Designing a minibinder for a single-stranded DNA-binding protein

The target is a bacterial single-stranded DNA-binding protein.

Target sequence: MSRIIIRKAIAQQRSVKGKNGTTYNFNEQNAALEKDGEDFPHPFRVRLADGQAPYPAGDYAVAPASFEIGQFGDLVIGRRLQLVPIMPAANPAAPK

Starting binder sequence: GEERFFRRFREQGGVSPALAELILPALKEAQAEFRARRDRYPEFMQRNLARSFEENIAGLERFIREERARRAQ

In silico complex, binder last:
């Protein structure tokens, strides 16, 4: 089963210049996508909303709240994924 | 469609199989929630959303199935 792994509850700010010269700042967390049976996790950046606290260290799944309705009534992923902890009743965060 | 749905991830090299496997169950749960509440949406959104869910779920399922088949070879 694939999961998002966050190892540190630390956000890093990244700046990007827009086309009109405006600087946009983003807060992101480094994470990894881990798939059962693979030797190495895949790097993945999780974008945070302004003022959002970093996710604590742990394993996460994608929440259904991550999906939004676009202006044409089509489904889009929002500006950032929403994550929920993988907390099965008997086995939270256990290694697999 | 799928181009707009995954736009954010094209900047990161596209949708990986690991990411697709994470997104698919969340997308199916969102589809079930939409189906349970579809009368709350305007009719044009009902049609467009239903199609968008079906297309994106089928696309992800096909992508995951093809990647699993490649790895089994």
């Amino acid at each position: 089963m694939s999961r998002i792994i966050i190892r540190k509850a630390i956000a890093q700010q990244r700046s990007v210049k827009g086309k009109n010269g405006t600087t946009y700042n983003f807060n992101e967390q480094n994470a990894a996508l881990e798939k059962d049976g693979e030797d190495f996790p895949h790097p993945f950046r999780v974008r945070l909303a302004d003022g959002q606290a970093p996710y604590p260290a742990g394993d996460y799944a994608v929440a259904p709240a991550s999906f939004e309705i676009g202006q044409f009534g089509d489904l889009v992923i929002g500006r950032r994924l929403q994550l929920v902890p993988i907390m099965p009743a008997a086995n939270p965060a256990a290694p697999k | 469609g799928e181009e707009r749905f995954f736009r954010r991830f094209r900047e990161q090299g596209g949708v990986s199989p690991a990411l697709a496997e994470l997104i698919l169950p969340a997308l199916k749960e969102a589809q079930a929630e939409f189906r349970a509440r579809r009368d709350r949406y305007p009719e044009f959104m009902q049609r467009n959303l239903a199609r968008s869910f079906e297309e994106n779920i089928a696309g992800l399922e096909r992508f995951i199935r093809e990647e699993r088949a490649r790895r089994a070879q």

All structures and binding outcomes here are computed predictions, not laboratory measurements.

1. What does Ala26Gly+Ser52Gln do to the starting binder? Its Ala26, in helix 2, rests on target Val62 and Phe67, while its Ser52, in helix 3, hydrogen-bonds to the backbone of target Leu75. Result: The variant ranks about level and is not kept. Gly26 only grazes the target, while Gln52 keeps the hydrogen bond and adds another to the backbone of target Gly73, possibly offsetting the lost packing.

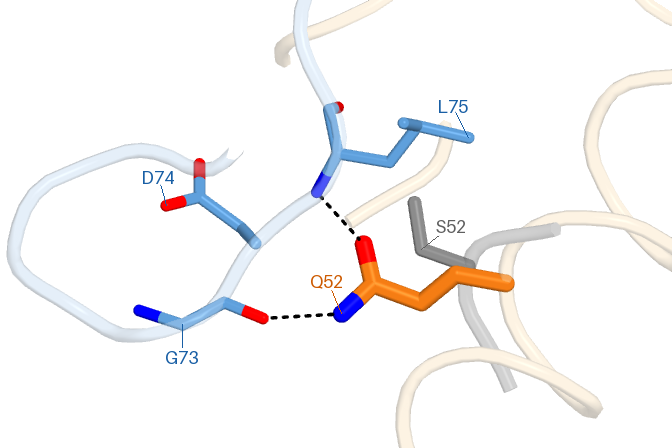
Ser52Gln beside target Gly73, Asp74 and Leu75, with the old side chain gray, the new one orange and target residues blue. In every panel, a dashed line is a polar contact in that particular model; the text goes by what most predictions agree on, which may be fewer bonds.

2. How does Leu27Val fare, shortening a helix 2 side chain that lies against target Phe67? Result: It scores below the starting design, and the binder cannot be placed reliably. Valine may reach the ring less well, and it is generally less suited to helices.

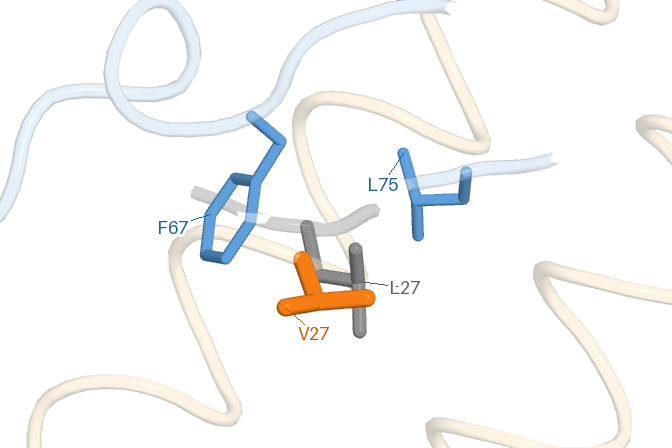
Leu27Val near target Phe67 and Leu75.

3. What happens with Ala26Gly alone, removing the methyl group that meets target Val62 and Phe67? Result: The variant ranks lower, with an uncertain position on the target. Glycine probably costs packing and helix stability, which suggests that Gln52 compensates in variant 1.

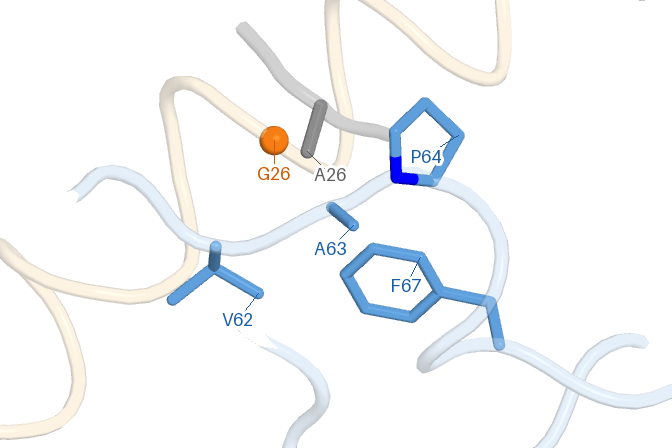
Ala26Gly near target Val62, Pro64 and Phe67.

4. What about Ala26Val, which puts more bulk against target Val62 and Phe67? Result: Predicted binding is weaker, and no dependable pose emerges. Valine may crowd a space that fits alanine.

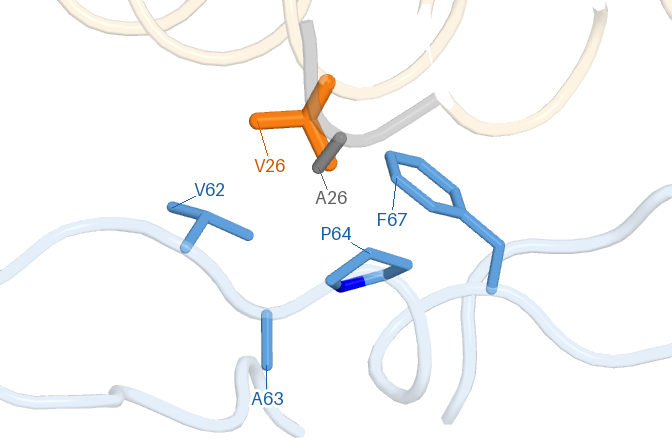
Ala26Val facing target Val62, Pro64 and Phe67.

5. Does Asn56Leu matter, at a helix 3 position that just brushes target Leu75? Result: The ranking hardly moves, and the starting design stays. Leu56 settles against target Leu75, but this nonpolar contact seems to add little.

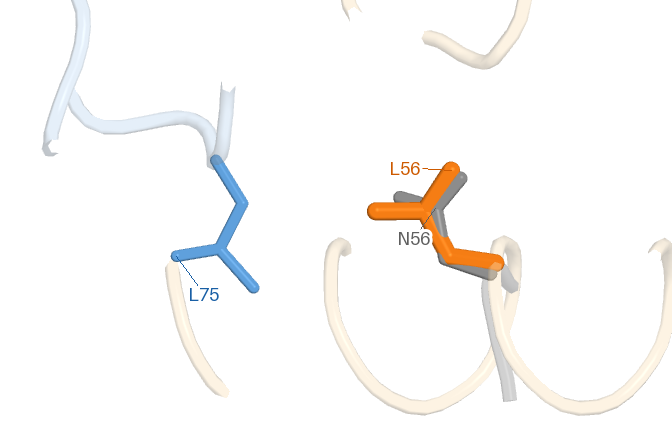
Asn56Leu beside target Leu75.

6. What follows from Ala18Ile+Arg47Pro? Binder Ala18, in helix 2, touches target Leu33 and Lys35; binder Arg47, in helix 3, has no stable target partner. Result: The variant scores far above the start and becomes the best design so far. Ile18 meets the same residues, plausibly burying more nonpolar surface. Pro47 makes no lasting contact but could reshape its helix, so neither mutation can take sole credit.

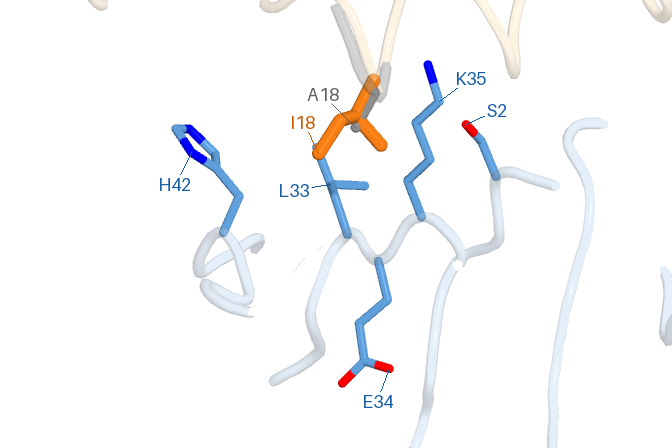
Ala18Ile near target Leu33, Lys35 and His42.

7. With Ile18 and Pro47 carried forward, how does Glu29Gln+Phe44Arg compare? Binder Glu29, in helix 2, leans on target Pro64; binder Phe44, in helix 3, has no regular target contact. Result: It comes out far behind in the prediction. Gln29 still meets target Pro64 and Arg44 finds no partner, but binder Phe5 loses target Leu75 and binder Ala30 loses target Phe67. The cause may be an indirect shift in packing.

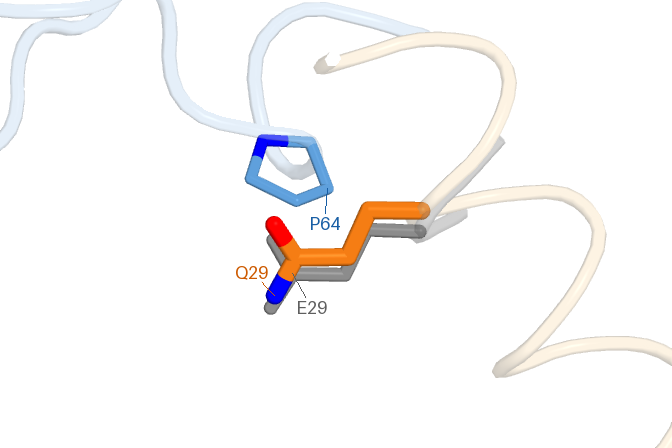
Glu29Gln beside target Pro64.

8. What does Ile18Trp do where the binder touches target Leu33 and Lys35? Result: It is predicted to bind more weakly. Trp18 also reaches target Glu38 and His42, but binder Leu19 loses target Leu33. The broad ring may displace its neighbor.

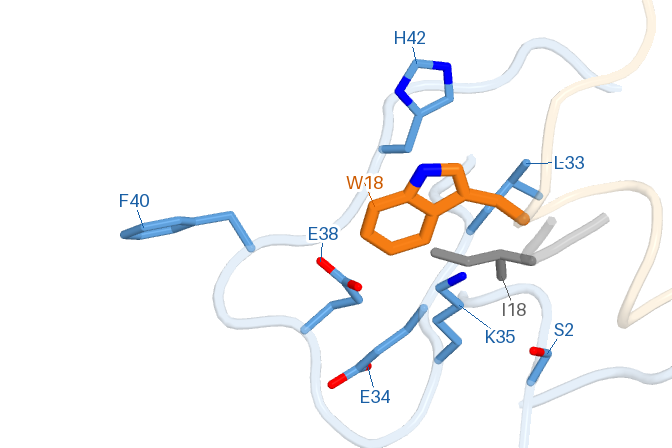
Ile18Trp among target Leu33, Lys35, Glu38 and His42.

9. How does Phe53Trp fare, enlarging a helix 3 ring that rests on target Leu75? Result: It ranks lower. Trp53 keeps that contact, but binder Leu49 loses both its packing against target Leu75 and its backbone hydrogen bond to target Gly73. The added bulk probably nudges helix 3.

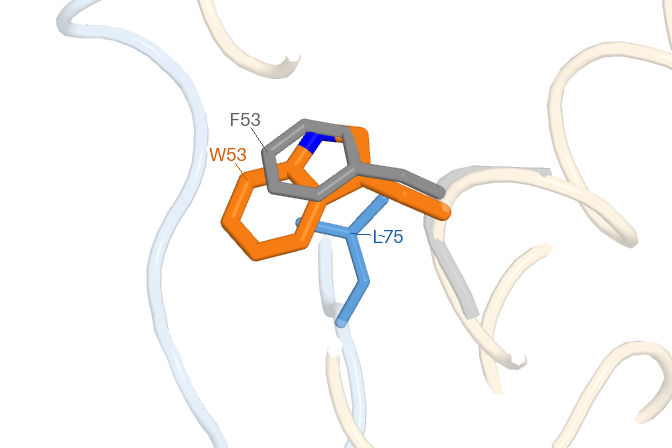
Phe53Trp beside target Leu75.

10. What comes of Phe9Leu+Gln46Arg? Binder Phe9, in helix 1, contacts target Ile77, and binder Gln46, in helix 3, skims target Ile69. Result: The prediction is essentially unchanged, and neither mutation is kept. Leu9 still reaches target Ile77, so a smaller nonpolar residue may suffice. Arg46 has no persistent contact.

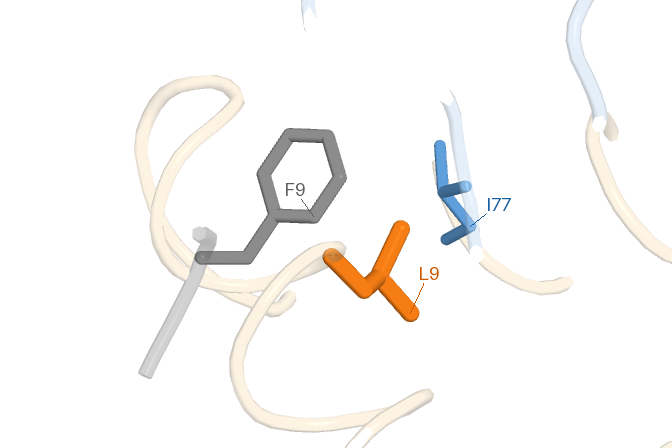
Phe9Leu beside target Ile77.

11. Where does Arg4Leu+Ile18Leu rank? Binder Arg4, in helix 1, touches target Phe72 and forms a salt bridge with target Asp74; binder Ile18 sits on target Leu33 and Lys35. Result: It ranks far lower than the best design so far. Leu4 loses both interactions, while Leu18 keeps its partners and adds target His42. Either the lost arginine contacts or the altered branching at position 18 could contribute.

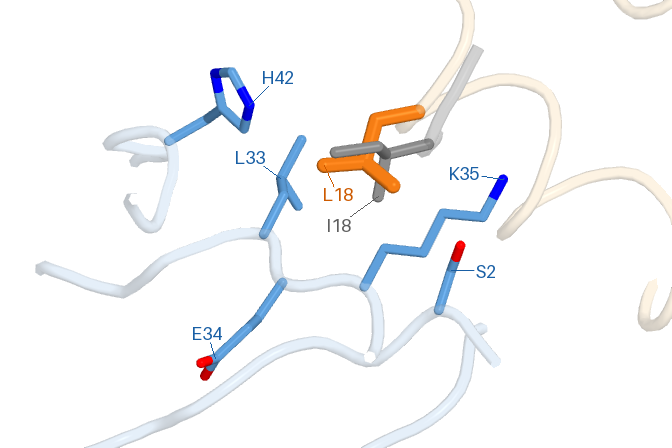
Ile18Leu near target Leu33, Lys35 and His42.

12. What is the effect of Leu19Phe+Glu29Gln in helix 2? Binder Leu19 lies against target Leu33 and Phe44, and binder Glu29 against target Pro64. Result: The variant scores about the same and is set aside. Those contacts persist, and Phe19 adds target Leu81. Gln29 appears tolerated here, which points toward Phe44Arg as the problem in variant 7 without proving it.

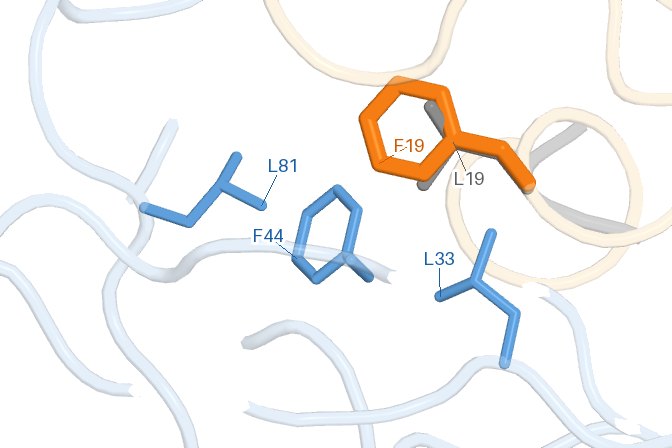
Leu19Phe among target Leu33, Phe44 and Leu81.

13. How does Phe5Asn+Leu19Ile compare? Binder Phe5, in helix 1, contacts target Phe67, Leu75, Val76 and Ile77, sharing a backbone hydrogen bond with the last; binder Leu19 meets target Leu33 and Phe44. Result: Predicted binding is far weaker, with no trustworthy placement. Putting polar asparagine against this hydrophobic patch is a likely cause, though Ile19 may contribute.

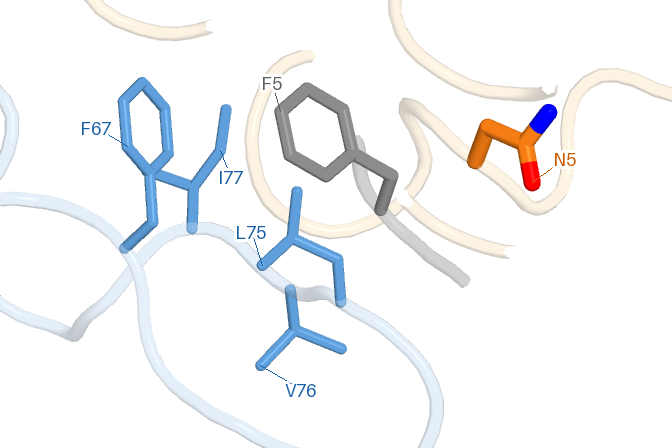
Phe5Asn near target Phe67, Leu75, Val76 and Ile77, with the variant overlaid on the earlier design's pose.

14. Does Ser16Asp matter, in a binder loop that lightly touches target Leu33? Result: It roughly ties with the best design so far and is not adopted. Asp16 rests on target Leu33 and hydrogen-bonds to target His42. The cost of stripping water from a charged group may cancel that gain.

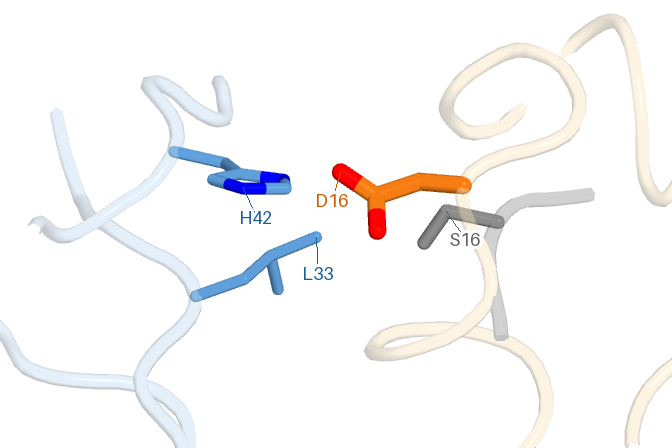
Ser16Asp beside target Leu33 and His42.

15. What happens with Phe9Leu+Ala30Leu? Binder Phe9 meets target Ile77, and binder Ala30, in helix 2, meets target Pro64 and Phe67. Result: The variant comes out about even and is not carried forward. Both leucines retain those partners, suggesting some latitude in size, although opposing effects could cancel.

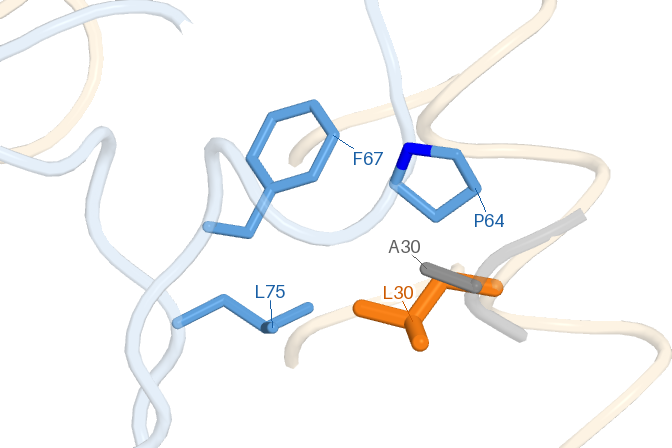
Ala30Leu near target Pro64, Phe67 and Leu75.

16. What does Gln12His do at a helix 1 position with no consistent target contact? Result: It comes out ahead in the prediction and becomes the best design so far. His12 hydrogen-bonds to the backbone of target Gly78 and lies against target Arg79 and Leu81. Binder Arg8 gains target Val76 and Ile77, while binder Arg4 loses its salt bridge. A ring that can both pack and hydrogen-bond seems to suit this target loop.

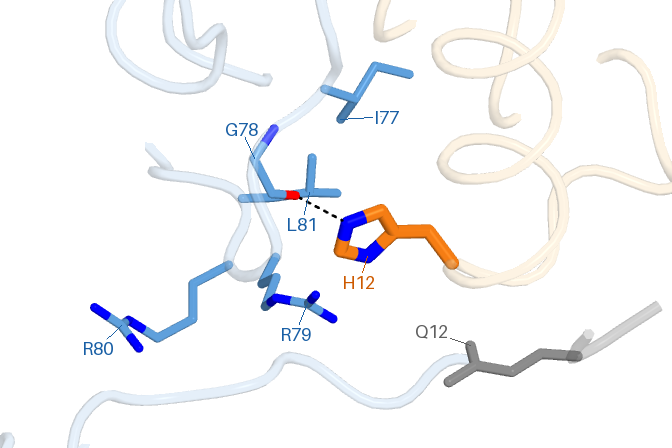
Gln12His near target Gly78, Arg79 and Leu81, with the old binder overlaid on the new pose.

17. With His12 in place, how does Arg8Phe+Phe44Tyr fare? Binder Arg8, in helix 1, runs along target Val76 to Arg79 and hydrogen-bonds to the backbone of target Ile77; binder Phe44 grazes target Gln71. Result: It scores far below the best design so far. Phe8 touches target Ile77 and Leu81 without the hydrogen bond, Tyr44 has no stable partner, and binder His12 loses its loop contacts. Arginine may secure this region despite the like charge of target Arg79, but its role is not isolated.

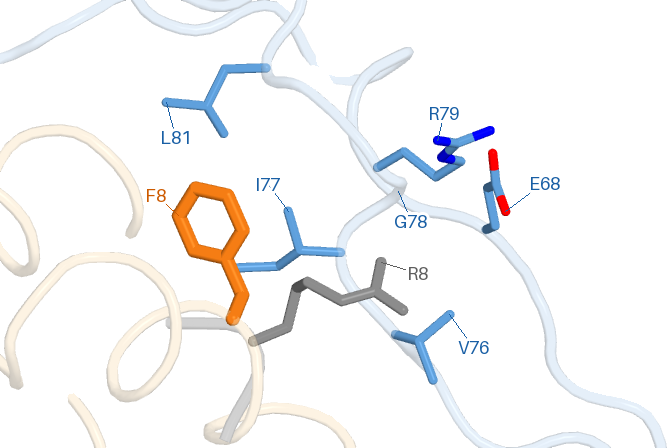
Arg8Phe near target Val76, Ile77, Gly78, Arg79 and Leu81.

18. What about Phe9Trp, enlarging the binder ring that meets target Ile77? Result: The variant is predicted to bind far more weakly. Trp9 keeps that partner, and binder Arg4 and Arg8 even gain salt bridges to target Asp74 and Glu68, respectively. The contacts do not explain the drop.

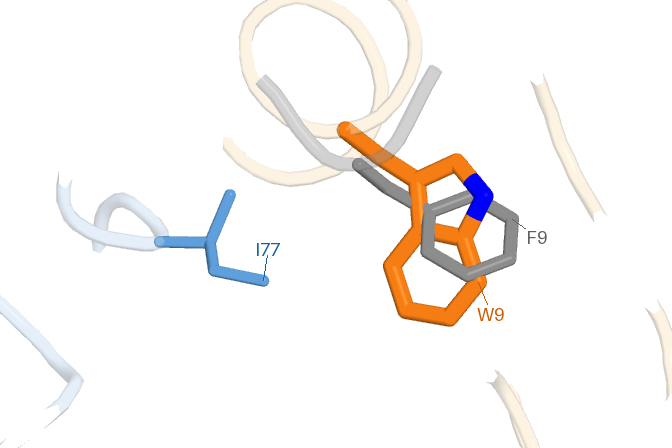
Phe9Trp beside target Ile77.

19. Where does Ile18Gln+Glu33Leu land? In helix 2, binder Ile18 now contacts target Leu33, Lys35 and His42, while binder Glu33 scarcely reaches target Pro64. Result: It ranks lower. Gln18 hydrogen-bonds to target Glu38 and His42 but loses target Lys35, and binder Leu33 settles on target Pro64. The polar bonds may not repay the lost isoleucine packing, though either mutation could be responsible.

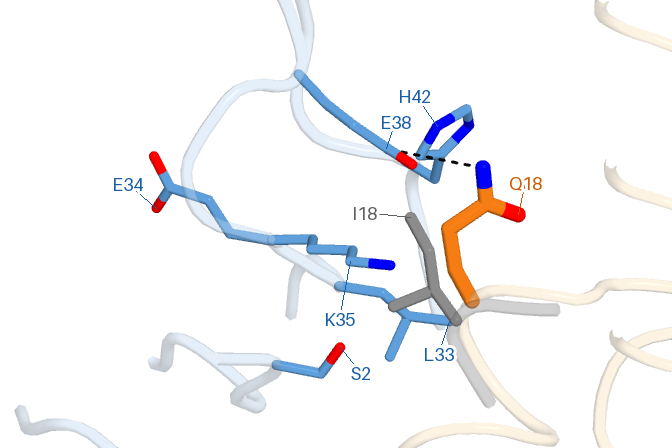
Ile18Gln among target Leu33, Lys35, Glu38 and His42.

The best design overall is variant 16, which carries Gln12His+Ala18Ile+Arg47Pro and ranks far higher than the start.

Final binder sequence: GEERFFRRFREHGGVSPILAELILPALKEAQAEFRARRDRYPEFMQPNLARSFEENIAGLERFIREERARRAQ

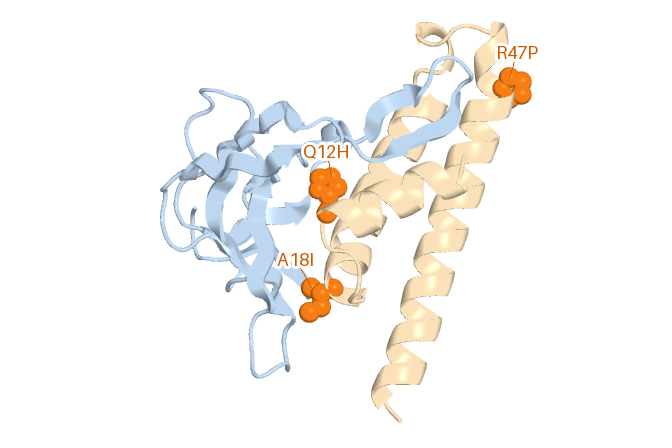
The final complex, with the target pale blue, the binder pale orange and the side chains from Gln12His+Ala18Ile+Arg47Pro as orange spheres.

What does this target want from a binder? The predictions favor nonpolar cover for target Phe67, Leu75 and Ile77, supplied by binder Phe5, Phe9, Ile23, Leu27, Leu49 and Phe53, with a small alanine at position 26. Around target Leu33, they favor binder Ile18, which arrives together with Pro47, and leucine or perhaps phenylalanine at position 19. Along the target backbone from Leu75 to Gly78, they favor side chains that both pack and hydrogen-bond: binder Ser52, Arg8 and His12.

In the binder, the predictions argue against tryptophan at 9, 18 or 53, valine at 26 or 27, and glycine alone at 26. Paired mutations also suggest caution in replacing Arg4, Phe5, Arg8, Ile18 or Phe44. Extra contacts do not by themselves improve predicted binding, especially when added bulk costs a neighboring residue its packing.